# Editing a minibinder against tubulin-specific chaperone A

Target, tubulin-specific chaperone A from the Colletotrichum acutatum species complex: MASNQQKQPLTDAQTLMSQCDTIIDATLSFLEAEKQKVYKNINVKSLENDLVTQKILFGFCKTAYEERRAGSRNSNEDNVLKMLEPVKVSLKKVQGELRALLQTDEDGALEEAEEKTEVAFDELAGSVEKLRDILPSP

Starting binder, 63 residues: MTEERIERFKEEIKILKQIEERLDALPKESDYKSGERSKPLAKEYVKEYIEYLEKQIEELEKQ

Modelled complex:
Amino acid sequence: MASNQQKQPLTDAQTLMSQCDTIIDATLSFLEAEKQKVYKNINVKSLENDLVTQKILFGFCKTAYEERRAGSRNSNEDNVLKMLEPVKVSLKKVQGELRALLQTDEDGALEEAEEKTEVAFDELAGSVEKLRDILPSP
Amino acid sequence: MTEERIERFKEEIKILKQIEERLDALPKESDYKSGERSKPLAKEYVKEYIEYLEKQIEELEKQ
């Protein structure tokens, strides 16, 4: 919940970024629980590492946004919001595909579930890169 | 004050170096090609930001 605990109003971009963080953290918690299970053909730790990498990259986007706001520069709010929406959509897709993947109980269905998960991760990586493109490093 | 800003930047560099160590400690293996691209990209961003902060410290120390 991105609500104001100390009466610090959040921008729409900050709210959407908080929603993305919630999805990331919920998905990582799910993967942490699943690591305690034995999976024959699925490397849960590798999937967790892929999501952690995206979390770090997304974190740099948030830092860049906050620095632009703090510097009294045009933070490009409308474009940031436009690029954040695909990040949220792709995060929800990764979450859903990971849950489906780890519930798959047939070898044939496993191959299809792995491909769907790969597409979801590719979409996430692409959407984070596009957000970074409009929030360049100082 | 200028010295306070320098110390804040130095703290940020310390945190970034810790993130860099975490990235280096991650296994290279990945099930997906996006992971193979994203890890080097994250390392590049960390180095880029550290260099930026170091330059900011140099400019402040010249004052």

The target site is mostly helical. It combines hydrophobic residues (L47, I56, L57, F60, F121) with acidic ones (D50, E67, E118, D122, E129) and the basic R132. The binder meets it with two helices and their connecting loop.

All structures and binding outcomes here are computed, not measured. Each design is compared with the parent, the best design so far.

## 1. L23E

Binder L23, in the first helix, rests against target I56. So, L23E versus the parent: the variant is predicted to bind more weakly. It has no reliable pose, so its contacts are unknown, but a carboxylate is probably a poor partner for isoleucine.

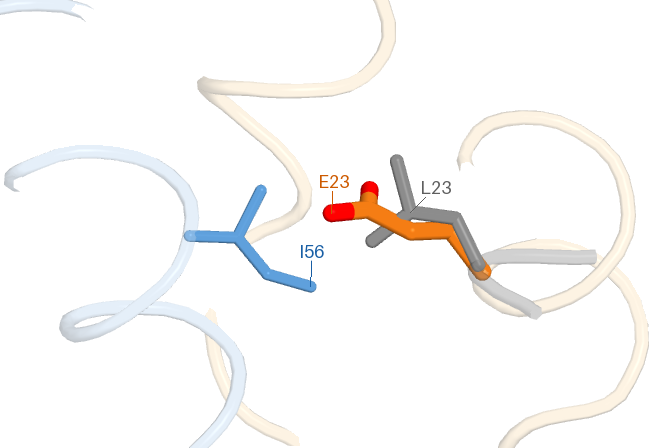
L23E laid onto the parent's pose beside target I56, with the old side chain gray, the new one orange and target residues blue. These views use one predicted model apiece and draw its polar contacts as dashes; the description keeps to bonds found in a majority of the models.

## 2. L16F

Binder L16, also in the first helix, packs against target F60. The L16F complex is predicted to be about as tight as the parent's. The new ring only grazes target F60, which binder Y49 now contacts, and binder Y32 loses target F121. Extra bulk seems to add little, and the edit is dropped.

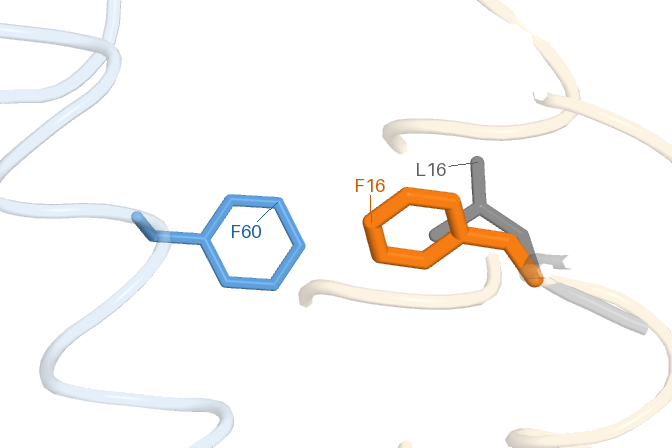
L16F near target F60, with the old binder laid onto the new pose.

## 3. Y32L

Binder Y32, in the loop, lies against target L47, T117, E118 and F121. Relative to the parent, Y32L strengthens the predicted interaction. Leucine exchanges target T117 for D50 and keeps the rest, while binder Y49 gains target F60. A smaller aliphatic group may sit more comfortably by target L47 and F121. This design becomes the parent.

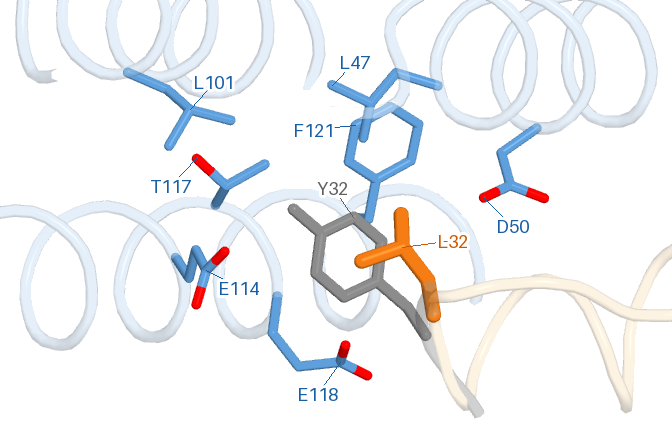
Y32L among target L47, D50, T117, E118 and F121.

## 4. Y45I

Binder Y45, in the second helix, packs on target L57, F60 and R132, and hydrogen-bonds to R132. Y45I and the parent are predicted to bind about equally. Isoleucine loses the hydrogen bond and target L57 but keeps the other packing, which apparently suffices. The parent stays.

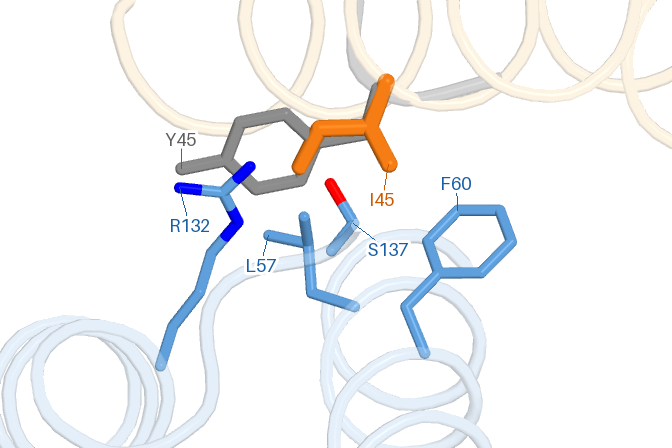
Y45I with target L57, F60, R132 and S137.

## 5. Y49E

Binder Y49, one turn along, touches target F60, T63 and P138 and hydrogen-bonds to target E67. The Y49E complex is modelled as roughly as tight as the parent's. Glutamate keeps only target F60 and brings a like charge near target E67. These contacts do not explain the tolerance, though tyrosine may contribute little. The edit is not kept.

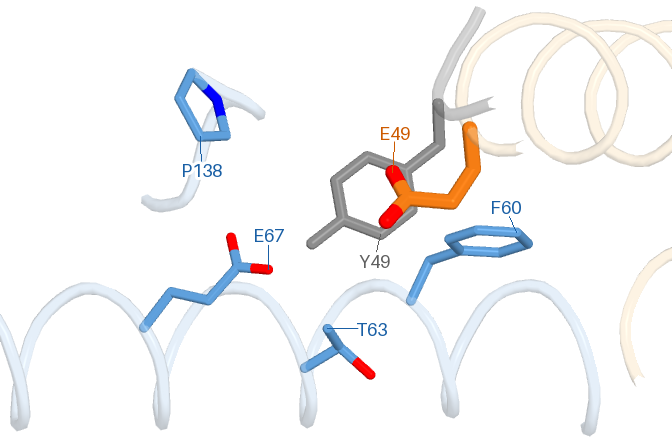
Y49E with target F60, T63, E67 and P138.

## 6. P27A

Binder P27, in the loop, just brushes target N49. Relative to the parent, P27A weakens predicted binding. Alanine makes no lasting contact, although binder E29 gains a salt bridge to target K45 and hydrogen bonds to target S46 and N49. Those gains cannot explain a loss; perhaps proline's rigidity holds the loop in a useful shape.

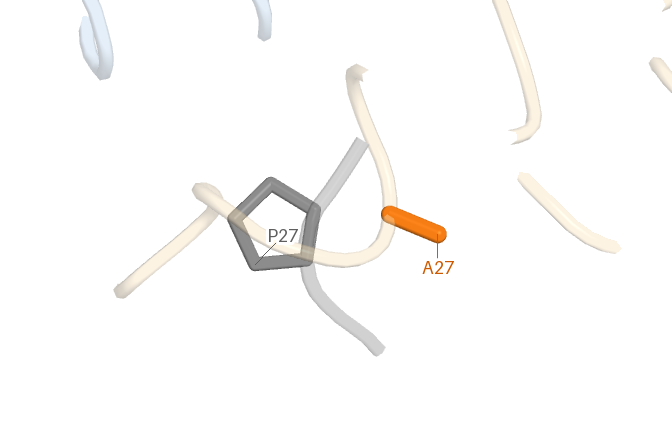
P27A with the old binder laid onto the new pose and no target residue close enough to draw.

## 7. A42V

Binder A42, in the second helix, sits against target L57. Compared with the parent, A42V is expected to bind more weakly. Valine still touches target L57, but the loop's contacts change: backbone hydrogen bonds form with target S46 and D50, and binder D31 nears the like-charged D50. The larger side chain may nudge the binder out of place.

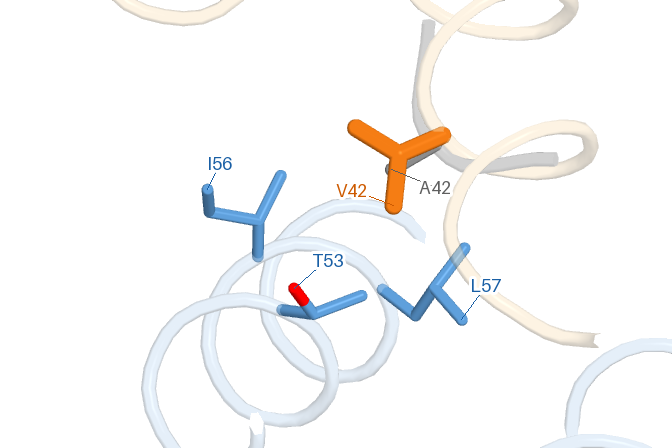
A42V with target T53, I56 and L57.

## 8. Y49W

Binder Y49 still packs on target F60, T63 and P138, with a hydrogen bond to target E67. The Y49W complex is predicted to be tighter than the parent's. Tryptophan extends the packing to target A64, E67 and S137 and hydrogen-bonds to S137. Binder E48 also gains a salt bridge to target R132 and a hydrogen bond to S137. The broad ring probably covers surface that tyrosine and glutamate leave unused. The parent is now Y32L/Y49W.

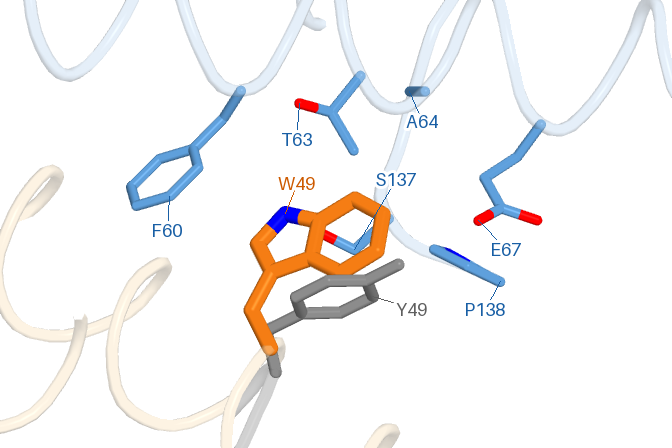
Y49W with target F60, T63, A64, E67, S137 and P138.

## 9. Y45I

Binder Y45, now a turn from W49, packs on target L57, F60 and R132. Relative to this parent, Y45I leaves predicted binding about the same. Isoleucine again keeps target F60 and R132, and binder L41 picks up target L57. An aromatic ring seems optional here, but the parent retains tyrosine.

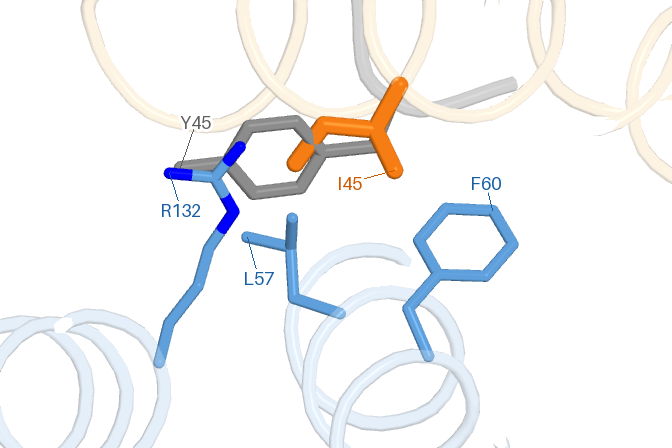
Y45I with target L57, F60 and R132.

## 10. A42V

In the current parent, binder A42 still faces target L57. Against that parent, A42V is predicted to bind more weakly. Valine adds target I56, but binder K39 loses its salt bridge to target D50, and binder E48 its hydrogen bond to target S137. Local bulk again seems to disturb distant contacts.

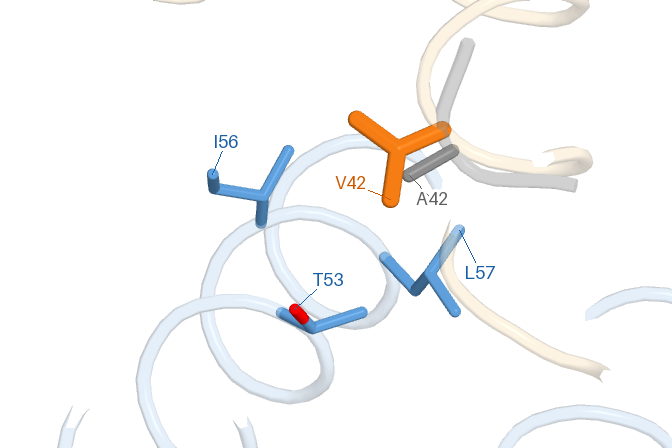
A42V beside target T53, I56 and L57.

## 11. S38G

Binder S38, early in the second helix, hydrogen-bonds to target Q54. The S38G complex is predicted to be far less tight than the parent's. Glycine only skims target T53, Q54 and L57. Nearby, binder K33 loses its backbone hydrogen bond to target E118, and binder R37 and K39 lose salt bridges to target D122 and D50. Removing the hydroxyl and loosening the helix may both contribute.

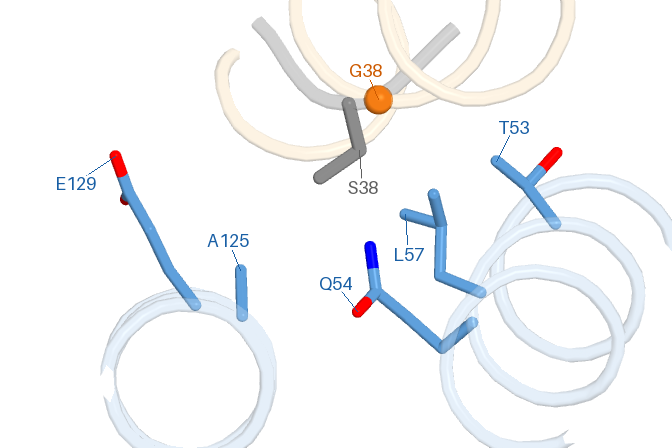
S38G with target T53, Q54, L57, A125 and E129.

## 12. S30R

Binder S30, in the loop, hydrogen-bonds to target D50. Relative to the parent, S30R makes the modelled interaction weaker. Arginine forms no salt bridge with that aspartate, leaving only a backbone hydrogen bond with target S46. It is probably too long to use a partner that serine reaches easily.

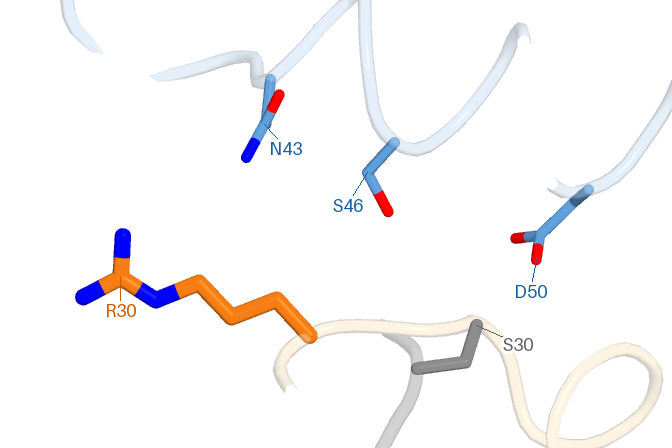
S30R with target N43, S46 and D50.

## 13. A42T

Binder A42 presents its methyl group to target L57. So, A42T versus the parent: predicted binding is far weaker. No dependable pose emerges to show contacts. Threonine is branched like valine and adds a hydroxyl, so it may combine crowding with a polar group on a hydrophobic surface.

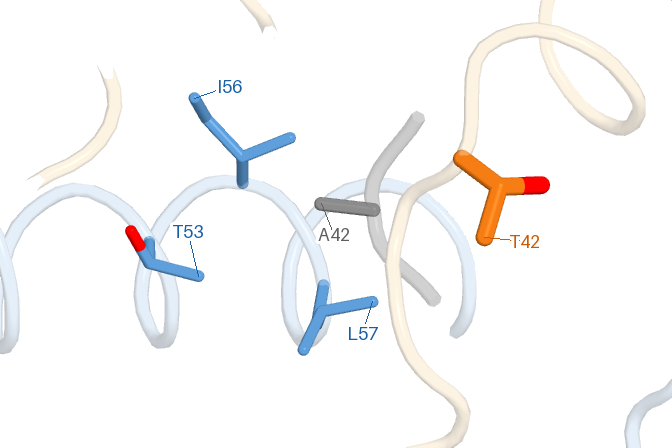
A42T laid onto the parent's pose near target T53, I56 and L57.

## 14. A42L

The same alanine, binder A42, packs only on target L57. The A42L complex is expected to be much less tight than the parent's. Leucine reaches target T53, I56, L57 and F60, while binder L26 loses target N49. Touching more residues need not mean fitting better: valine, threonine and leucine together suggest there is little room beyond a methyl group.

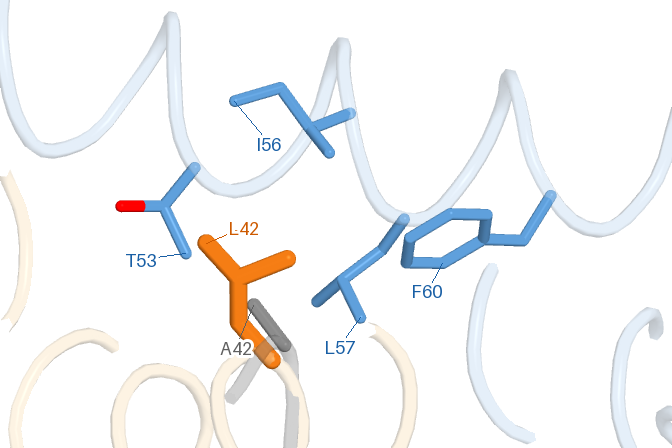
A42L with target T53, I56, L57 and F60.

## 15. R37E

Binder R37, in the second helix, forms salt bridges with target D122 and E129. Relative to the parent, R37E greatly weakens predicted binding. Glutamate holds no steady contact, and binder K33, Y45 and E48 lose interactions with target E118, L57 and R132, respectively. Reversing the charge probably turns attraction to this acidic patch into repulsion.

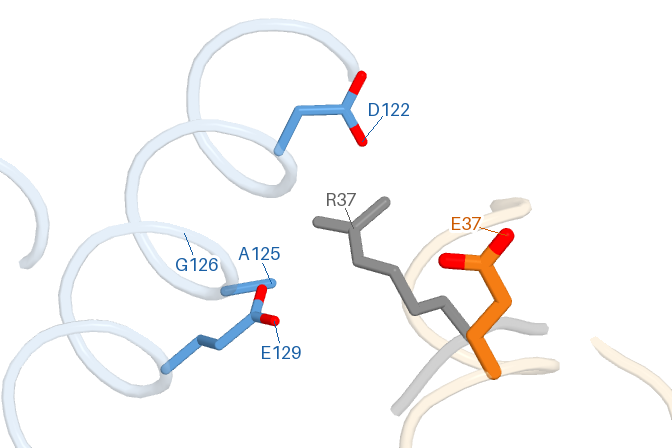
R37E with target D122, A125, G126 and E129.

## 16. L53R

Binder L53, late in the second helix, has no persistent target contact. Compared with the parent, L53R is predicted to bind far more tightly. Arginine forms a salt bridge with target E67, and binder Q56 gains a hydrogen bond to it, while binder W49 stops packing there. A long, positive side chain likely suits this carboxylate at the interface's edge. The edit is kept.

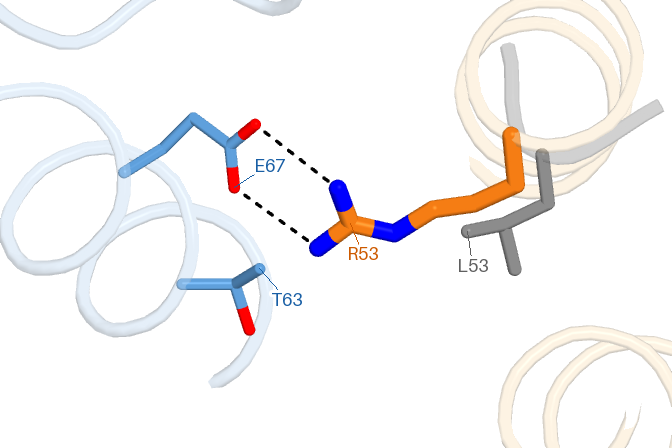
L53R with target T63 and E67.

## What this target wants

The best design is Y32L/Y49W/L53R. It has a confidently modelled interface and is predicted to bind far better than the start.

Final binder: MTEERIERFKEEIKILKQIEERLDALPKESDLKSGERSKPLAKEYVKEWIEYREKQIEELEKQ

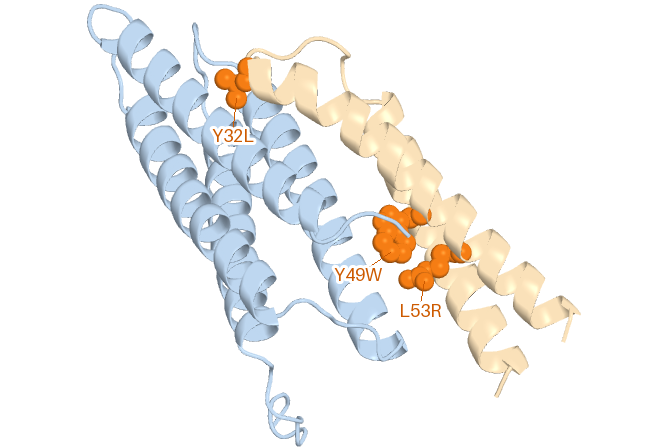
The final complex, with the target pale blue, the binder pale orange and side chains that differ from the start as orange spheres.

The predictions favor hydrophobic contacts matched in size to their sites: binder L23 on target I56, L32 by target L47 and F121, a small A42 against target L57, and a broad W49 across target F60, T63, A64 and P138. Binder positions 16 and 45 tolerate the hydrophobic alternatives tried.

Around these, the predictions favor arginine at binder 37 for target D122 and E129, and at binder 53 for target E67. Short hydrogen-bonding serines suit binder 30 and 38, facing target D50 and Q54, and proline suits the loop at binder 27.

The changes to avoid, by these predictions, are negative charge at binder 23 or 37, extra bulk at 42, a long arginine at 30, glycine at 38 and alanine in place of the loop proline.